The target was dynein light chain from Alveolata.

Target sequence: MESKDGKNAKIVIRNQEMPEDMRKDAEEQATKAVEMYKHVRDIADHIRRFFDSKHQPTWNCIVGRYFGSKVTYESKRYIYFSIGQLSVLLWRCA

Starting antibody Fv, with its heavy chain (HC) and light chain (LC) each numbered sequentially: VH: EVQLVESGAEVKKPGSSVKVSCKASGGSFSLSLITWVRQAPGQGLEWVGGFFVILGTANYAQKFQGRVTITADESTSTAYMELTSLTSEDTAVYYCARIDVQSDEFNFPWGQGTLVTVSS VL: DIQLTQSPSSLSASVGDRVTITCQASQDTEGILNWYQQKPGKAPNLLIYDADNLQTGVPSRFRGSGSGTDFTFTISSLQPEDIATYYCQQFDDGILTFGQGTRLEIK

Co-folded model of the target and the binder:
């Protein structure tokens, strides 16, 4: 049972302004990344690169256990969710 | 290795303002949550507020809402805390501290502290 | 609003004693609980993060435990250099909360 590092963990959407197909991609890629990578930096980079490739650059992604959840961001292209105890912030600036 | 160096001690009159700086070296400044904590003489630690650099967003303790502004300058890797309408009750050492929000390990360095004395 | 209550507020112990300090949160949160040591005239120094993780370079006589609302900090064998004030601290959603502190002195 390794929910602390995001493996086999429940995804909870905290806040979003994102189309459903992008949201599903974010969830799927986060699930893959926590299984593929040990370091949170690499998890973030995987998600960012996927979104740059599929959903046009330039995306930003932060993954960690040590930042807050209720971030209101003016961009309409963002999602904030958790996978286990990891928080994921993914957004694109205009 | 992250180091935080704060500006020098200040003596202020009641009703004035103070702006304390905190220069970070090492690490990614943009991924920083910069936190300000104060300690009055003989008292405990009290959170003032924080600023998440990459998002440009601040949170303030309710006690300081309306009197404090926390900002950062990425070009100089320097955070600032400005406190206005000072009273003698604001006499304290003001610490800055930094969290790298995207780290595998928790590392939370603190500055050396800035003494602000408010007296008539 | 989360409040952290430390017990005791002050404590005297002899070198070699086991010292225990508790921290109780007013609400069960998923926040991170840390322990700090602060010596007079110095910035607080992180000892324990996330309830039970020893910070790099901190002696193994310091330990943390607990979850939910009840947390414990222990010094297994008190040393003269451990004279300090100890704080618990919760980090939750970008907000920091400190306990009122426990002043530790050597008899």
């Amino acid at each position: 049972m390794e929910s602390k590092d995001g493996k086999n963990a429940k995804i909870v959407i905290r806040n979003q302004e994102m189309p459903e197909d992008m949201r599903k991609d974010a969830e799927e890629q986060a699930t893959k990344a926590v299984e593929m990578y040990k370091h949170v930096r690499d998890i973030a980079d995987h998600i960012r690169r996927f979104f740059d490739s599929k959903h046009q650059p330039t995306w930003n992604c932060i993954v960690g256990r040590y930042f807050g959840s209720k971030v209101t961001y003016e961009s309409k292209r963002y999602i904030y969710f958790s996978i286990g105890q990891l928080s994921v912030l993914l957004w694109r600036c205009a | 290795e992250v180091q935080l160096v704060e500006s020098g001690a200040e003596v202020k009159k009641p009703g004035s303002s103070v702006k304390v700086s905190c220069k970070a070296s090492g690490g990614s400044f943009s991924l920083s949550l910069i936190t300000w904590v104060r300690q009055a003489p003989g008292q405990g630690l009290e959170w003032v507020g924080g600023f998440f650099v990459i998002l440009g967003t601040a949170n303030y303790a309710q006690k300081f809402q309306g009197r404090v502004t926390i900002t950062a300058d990425e070009s100089t890797s320097t955070a600032y805390m400005e406190l206005t309408s000072l009273t003698s009750e604001d006499t304290a050492v003001y610490y800055c501290a930094r969290i790298d929000v995207q780290s595998d390990e928790f590392n939370f360095p603190w500055g050396q502290g800035t003494l602000v004395t408010v007296s008539s | 609003d989360i409040q952290l209550t430390q017990s005791p507020s002050s404590l005297s112990a002899s070198v070699g004693d086991r010292v225990t300090i508790t921290c109780q949160a007013s609400q069960d949160t998923e926040g991170i609980l840390n322990w700090y040591q602060q010596k007079p005239g110095k910035a607080p120094n992180l000892l324990i993060y996330d309830a039970d993780n020893l910070q790099t370079g901190v002696p193994s006589r310091f330990r943390g435990s607990g979850s939910g609302t009840d947390f414990t900090f222990t010094i297994s064998s008190l040393q003269p250099e451990d004279i300090a004030t100890y704080y618990c601290q919760q980090f939750d959603d970008g907000i920091l909360t400190f306990g009122q502190g426990t002043r530790l002195e050597i008899k």

All structures and effects on binding here were computed, so they are presumably reasonable guesses, but not measurements.

HC Val101Ile with LC Gly94Met made the antibody bind far worse in the prediction. In the starting design, the CDR-H3 valine rested against target Phe67, while the CDR-L3 glycine only grazed target Gly68. The mutant could not be placed reliably on the target, so no contacts explained the loss, and the starting design remained the incumbent.

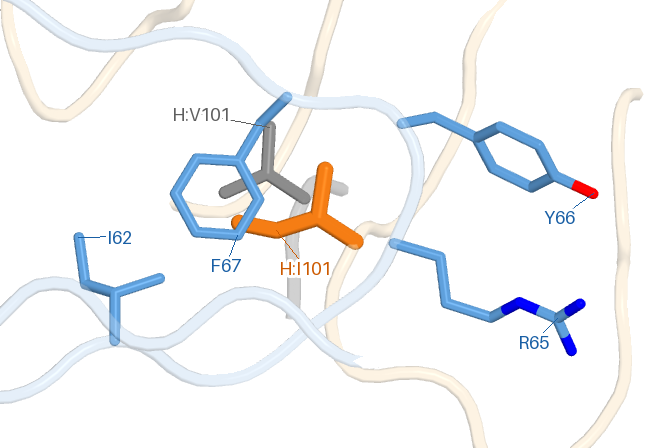
HC Val101Ile is shown with the old side chain in gray, the new one in orange, and target Ile62, Arg65, Tyr66 and Phe67 in blue. These views use one predicted model apiece and draw its polar contacts as dashes; a bond that most other predictions lack is treated as absent in the text.

Binding was evaluated for LC Glu30Lys/Phe91Ile/Asp93Glu, which was predicted to help. In CDR-L3, Asp93 had only skimmed the target loop from Gly68 to Lys70, whereas the longer glutamate lay against Gly68 and formed a salt bridge with target Arg14. LC Ile91 kept the phenylalanine's contact with target Tyr66. Elsewhere, LC Gly94 gained a backbone hydrogen bond to that tyrosine, and HC Thr57 met target Lys70. These gains perhaps outweighed the repulsion between Lys30 in CDR-L1 and target Arg14. All three mutations were carried into the new incumbent.

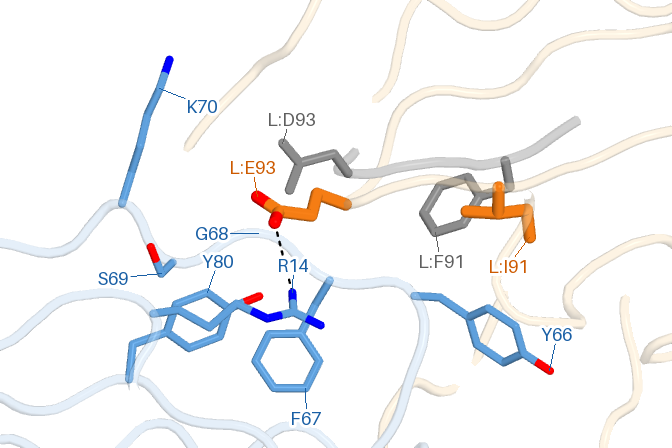
LC Phe91Ile/Asp93Glu is shown with target Arg14, Tyr80 and the loop from Tyr66 to Lys70.

HC Leu31Arg/Phe52Tyr left the antibody a much weaker predicted binder. In CDR-H1, a leucine that had brushed target Ile62 became a positive charge near target Arg41. In CDR-H2, Phe52 had covered target Ile62 and Phe67; tyrosine kept Phe67 and hydrogen-bonded to the target Gly68 backbone, but left Ile62. The LC Glu93 salt bridge and LC Gly94 backbone bond also disappeared. Both charge repulsion and lost hydrophobic packing were plausible causes.

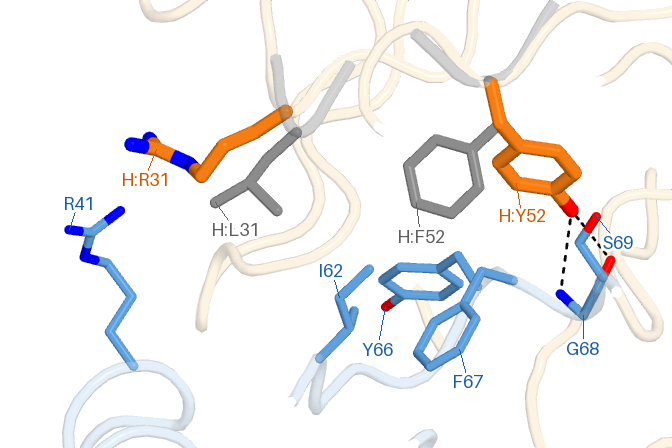
HC Leu31Arg/Phe52Tyr appears beside target Arg41, Ile62, Phe67 and Gly68.

When HC Phe52Leu/Gln102Glu and LC Ile32Thr were introduced, modelled binding became far looser. In CDR-H3, Gln102 had leaned on the target helix at Val40 and Arg41 while hydrogen-bonding to the backbone of target Val63. Glutamate traded all this for a salt bridge with Arg41. The smaller HC Leu52 held target Phe67 but no longer reached Ile62, while Thr32 in CDR-L1 preserved the contact with target Tyr66.

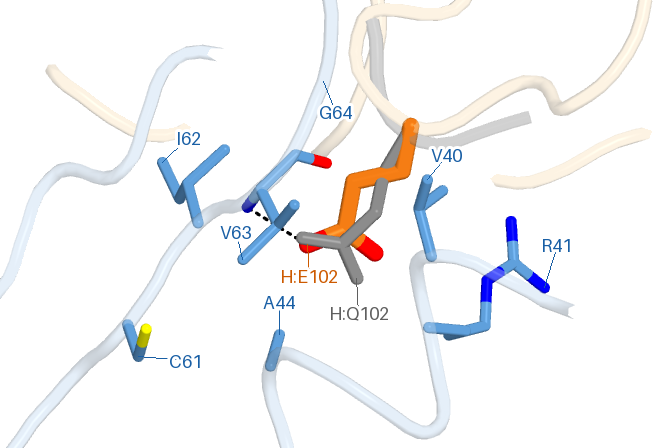
HC Gln102Glu is drawn with target Val40, Arg41, Ile62 and Val63.

HC Thr57Asn/Gln102Glu with LC Gly94Met made predicted binding far worse. Position 57, in CDR-H2, shifted from target Lys70 to Ser69, and LC Met94 kept its backbone bond while adding contact with target Gly68. HC Glu102 again paired with target Arg41 and lost the bond to Val63. Glutamine's amide can donate a hydrogen bond to a backbone carbonyl and a charged glutamate cannot, which probably explained that lost bond.

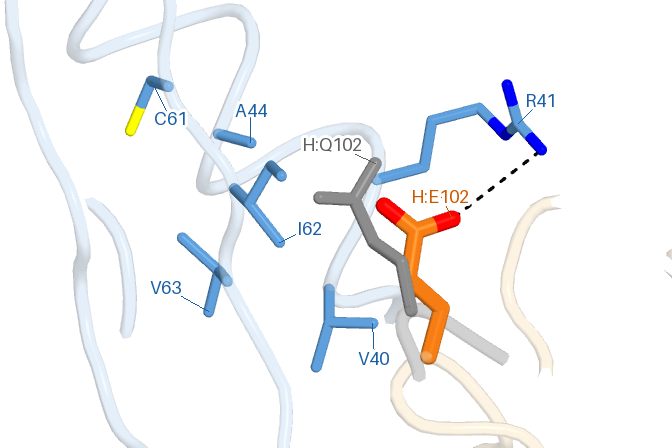
HC Gln102Glu is seen near target Val40, Arg41, Ala44 and Val63.

Binding was evaluated for HC Thr57Gln with LC Ile32Asn, which helped in the prediction. HC Thr57 had simply touched target Lys70; the longer glutamine also hydrogen-bonded to its backbone. LC Asn32 stayed against target Tyr66 and added a hydrogen bond to target Arg65, something an isoleucine side chain cannot offer. LC Glu93 lost its salt bridge but gained a backbone bond with target Tyr66. Neutral amides seemed to suit the polar groups along this loop, although neither mutation could be credited alone. Both were kept, and this mutant became the incumbent.

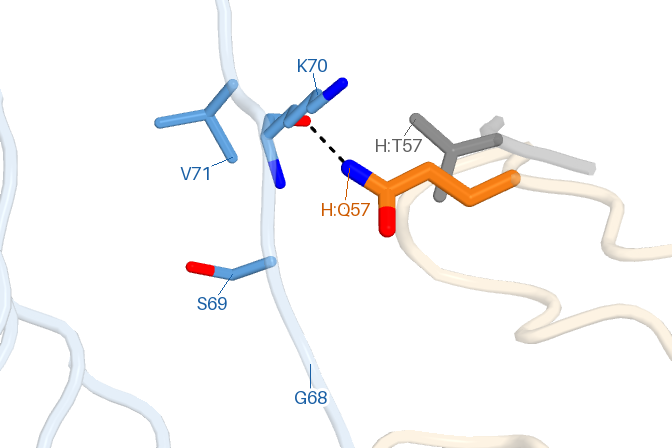
HC Thr57Gln is shown alongside target Gly68, Ser69, Lys70 and Val71.

HC Val101Ile/Gln102Glu left the antibody a far weaker binder in the computation. Isoleucine retained the valine's backbone bond with target Arg65 and its packing against Phe67, but glutamate kept only target Val40. Further along CDR-H3, Asp104 lost its hold on target His39 and the Val40 backbone, suggesting that modest substitutions had unsettled more of the loop.

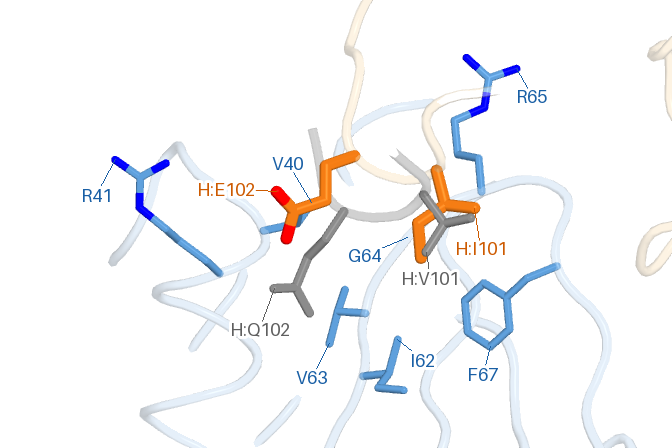
HC Val101Ile/Gln102Glu appears with target Val40, Arg41, Val63, Arg65 and Phe67.

Introducing HC Gln102Glu with LC Gly94Met gave much looser predicted binding. The glutamate preserved the packing against target Val40 and Arg41 and added a salt bridge, yet lacked the Val63 bond. LC Met94 made only the backbone bond that glycine had already supplied, while HC Phe52 left target Ile62 and LC Glu93 lost its bond to target Tyr66. An attractive charge pair apparently could not repay these losses.

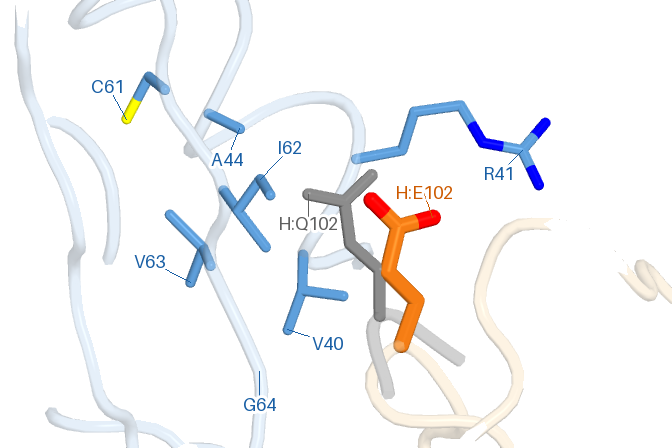
HC Gln102Glu is drawn beside target Val40, Arg41 and the strand from Cys61 to Gly64.

HC Leu31Phe/Val101Ile/Gln102Glu made the antibody bind worse than the incumbent, as modelled. HC Ile101 kept the valine's contacts, Glu102 exchanged the target Val63 bond for the salt bridge, and Asp104 let go of target His39. HC Phe31 settled against target Arg41, where leucine had made no lasting contact. The predicted loss was smaller than for HC Val101Ile/Gln102Glu alone, so phenylalanine seemed to help in that background, perhaps because aromatic rings pack well against arginine.

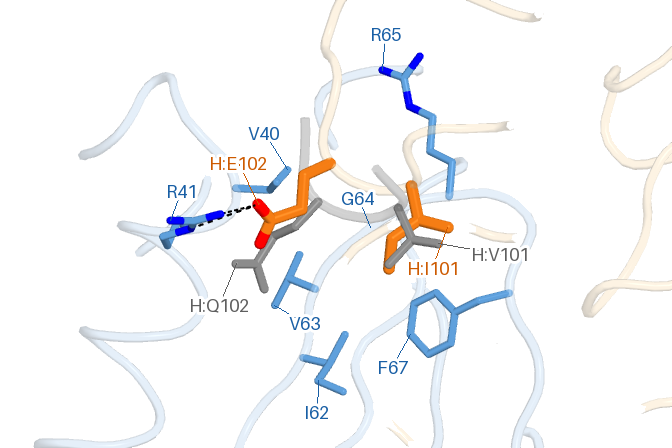
HC Val101Ile/Gln102Glu is shown among target Val40, Arg41, Ile62, Arg65 and Phe67.

Binding was evaluated for HC Leu33Ile/Val101Ile with LC Gly94Met, which was predicted to hurt. In CDR-H1, position 33 went from grazing target Tyr66 to resting on Phe67, and the other mutated positions kept their contacts. The losses lay elsewhere: HC Asp104 gave up packing against target His39 and its bond to Val40, and LC Asn32 came off target Tyr66. The altered side chains may have displaced their neighbours.

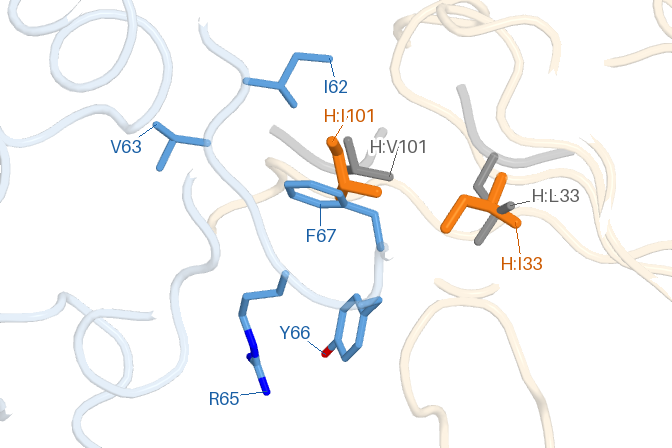
HC Leu33Ile/Val101Ile is seen with target Ile62, Arg65, Tyr66 and Phe67.

HC Leu31Phe/Gln57Asn/Gln102Glu left a weaker predicted binder. The shorter HC Asn57 still reached the target Lys70 backbone, and HC Phe31 again met target Arg41. However, HC Glu102 once more gained its salt bridge without the target Val63 bond, while HC Phe52 parted from target Ile62 and HC Asp104 from target His39. The resemblance to earlier mutants cast suspicion on the glutamate.

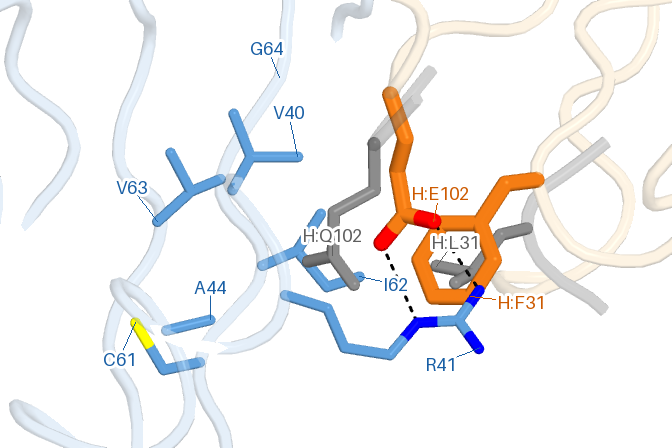
HC Leu31Phe/Gln102Glu appears near target Val40, Arg41, Ala44 and Val63.

With HC Phe52Leu/Gln102Glu and LC Gly94Met introduced, binding was expected to be far looser. In the incumbent, these positions supplied packing against target Ile62 and Phe67 and bonds to the backbones of target Val63 and Tyr66. No trustworthy arrangement of the mutant complex emerged, so the fate of those contacts was unknown.

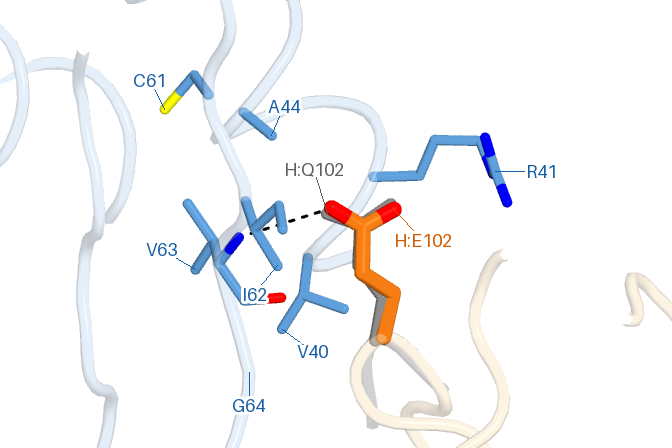
HC Gln102Glu is pictured with target Val40, Arg41, Ile62 and Val63.

HC Gln57Asn/Val101Ile made computed binding worse. This time HC Asn57 hydrogen-bonded to target Ser69 and left Lys70, suggesting that the shorter amide held that backbone less dependably than glutamine. HC Ile101 stayed on target Phe67 but lost its backbone bond with Arg65, and LC Asn32 lost its own bond to the same arginine.

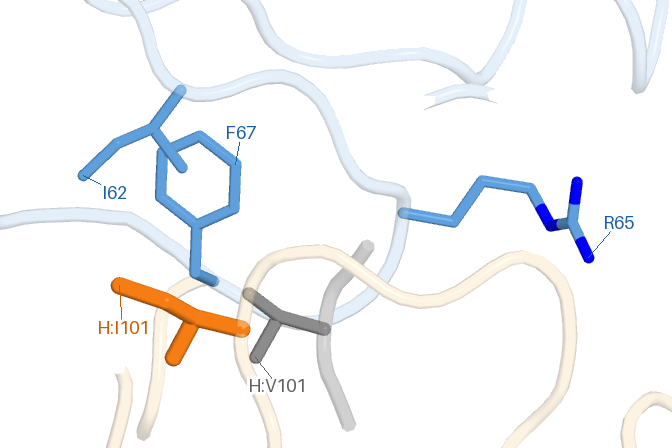
HC Val101Ile is drawn next to target Ile62, Arg65 and Phe67.

Binding was evaluated for HC Ser30Arg/Val101Ile, which hurt according to the prediction. Position 30 in CDR-H1 had no stable target contact before or after, and HC Ile101 reproduced the valine's contacts. Yet HC Phe52, Gln102 and Asp104 stopped packing against target Ile62, Arg41 and His39, respectively. Isoleucine's extra carbon may have nudged the surrounding interface apart, although an indirect effect of the new arginine remained possible.

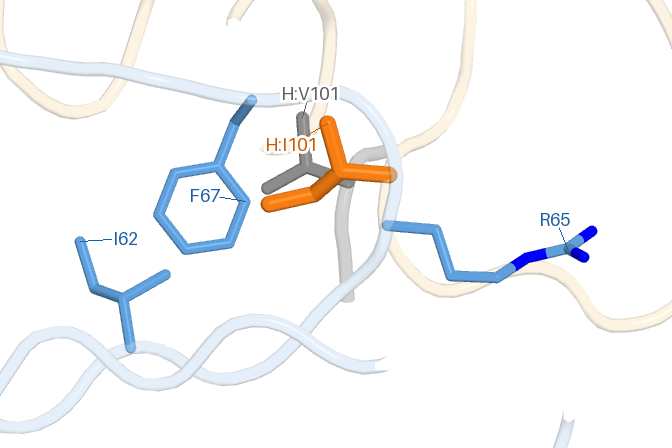
HC Val101Ile is shown with target Ile62, Arg65 and Phe67.

HC Val101Leu with LC Gly94Ser left the antibody a much weaker modelled binder. LC Ser94 kept the bond to target Tyr66 and added one to the Gly68 backbone. HC Leu101 still touched target Phe67, but its backbone bond with Arg65 vanished, as did the bond from HC Gln102 to target Val63. Leucine is larger than valine and branches further from the backbone, so it may have held CDR-H3 away from the target's main chain.

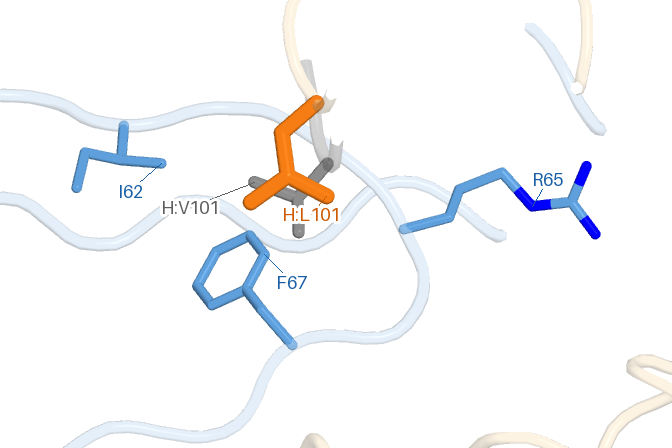
HC Val101Leu appears beside target Ile62, Arg65 and Phe67.

When HC Ile34Met/Val101Ile was introduced, predicted binding loosened. Neither residue at position 34 in CDR-H1 engaged the target steadily, and HC Ile101 kept the valine's contacts. Meanwhile HC Phe52 slipped off target Ile62, HC Asp104 lost its bond to target Val40, and LC Asp50 lost its bond to target Tyr66. Crowding at HC 101 again fitted, though the methionine could also have altered the antibody's internal packing.

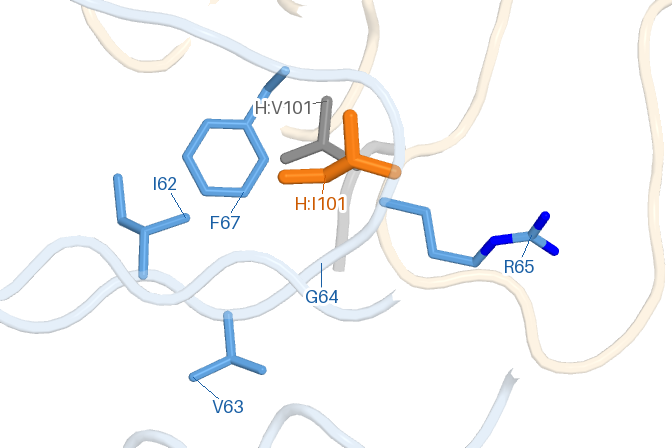
HC Val101Ile is seen with target Ile62, Val63, Gly64, Arg65 and Phe67.

The best design overall was the incumbent carrying HC Thr57Gln and LC Glu30Lys/Ile32Asn/Phe91Ile/Asp93Glu. It was predicted to bind far better than the starting design, with moderate confidence in its modelled interface.

Final sequences: VH: EVQLVESGAEVKKPGSSVKVSCKASGGSFSLSLITWVRQAPGQGLEWVGGFFVILGQANYAQKFQGRVTITADESTSTAYMELTSLTSEDTAVYYCARIDVQSDEFNFPWGQGTLVTVSS VL: DIQLTQSPSSLSASVGDRVTITCQASQDTKGNLNWYQQKPGKAPNLLIYDADNLQTGVPSRFRGSGSGTDFTFTISSLQPEDIATYYCQQIDEGILTFGQGTRLEIK

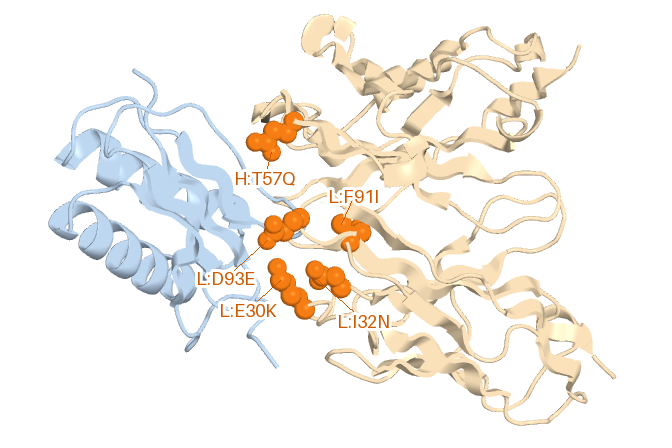
The whole final complex is shown with the target in pale blue, the binder in pale orange and the side chains that differ from the start as orange spheres.

Taken together, the predictions favored a binder that combined hydrophobic packing with hydrogen bonds to the target backbone between Val63 and Lys70. The packing came from aromatic HC Phe52 on target Ile62 and Phe67, aliphatic HC Leu55 on target Ile62, Val71 and Trp91, and compact HC Val101 on target Phe67. Nonpolar HC Ile99, HC Phe106 and LC Ile91 gathered around target Tyr66.

For polar contacts, they favored neutral amides: HC Gln102 at target Val63, HC Gln57 at target Lys70 and LC Asn32 at target Arg65. Acidic residues had a place at HC Asp104, by target His39 and Val40, and at LC Asp50, by target Arg65 and Tyr66. LC Glu93 and Gly94 held that tyrosine through their backbones.

The predictions disfavored mutants with a larger side chain at HC 101 or LC 94, glutamate at HC 102, leucine or tyrosine at HC 52, or arginine at HC 31 near target Arg41, though none of these was tested alone. Above all, they favored preserving the backbone hydrogen bonds and close fit of CDR-H3 over trading them for a new salt bridge.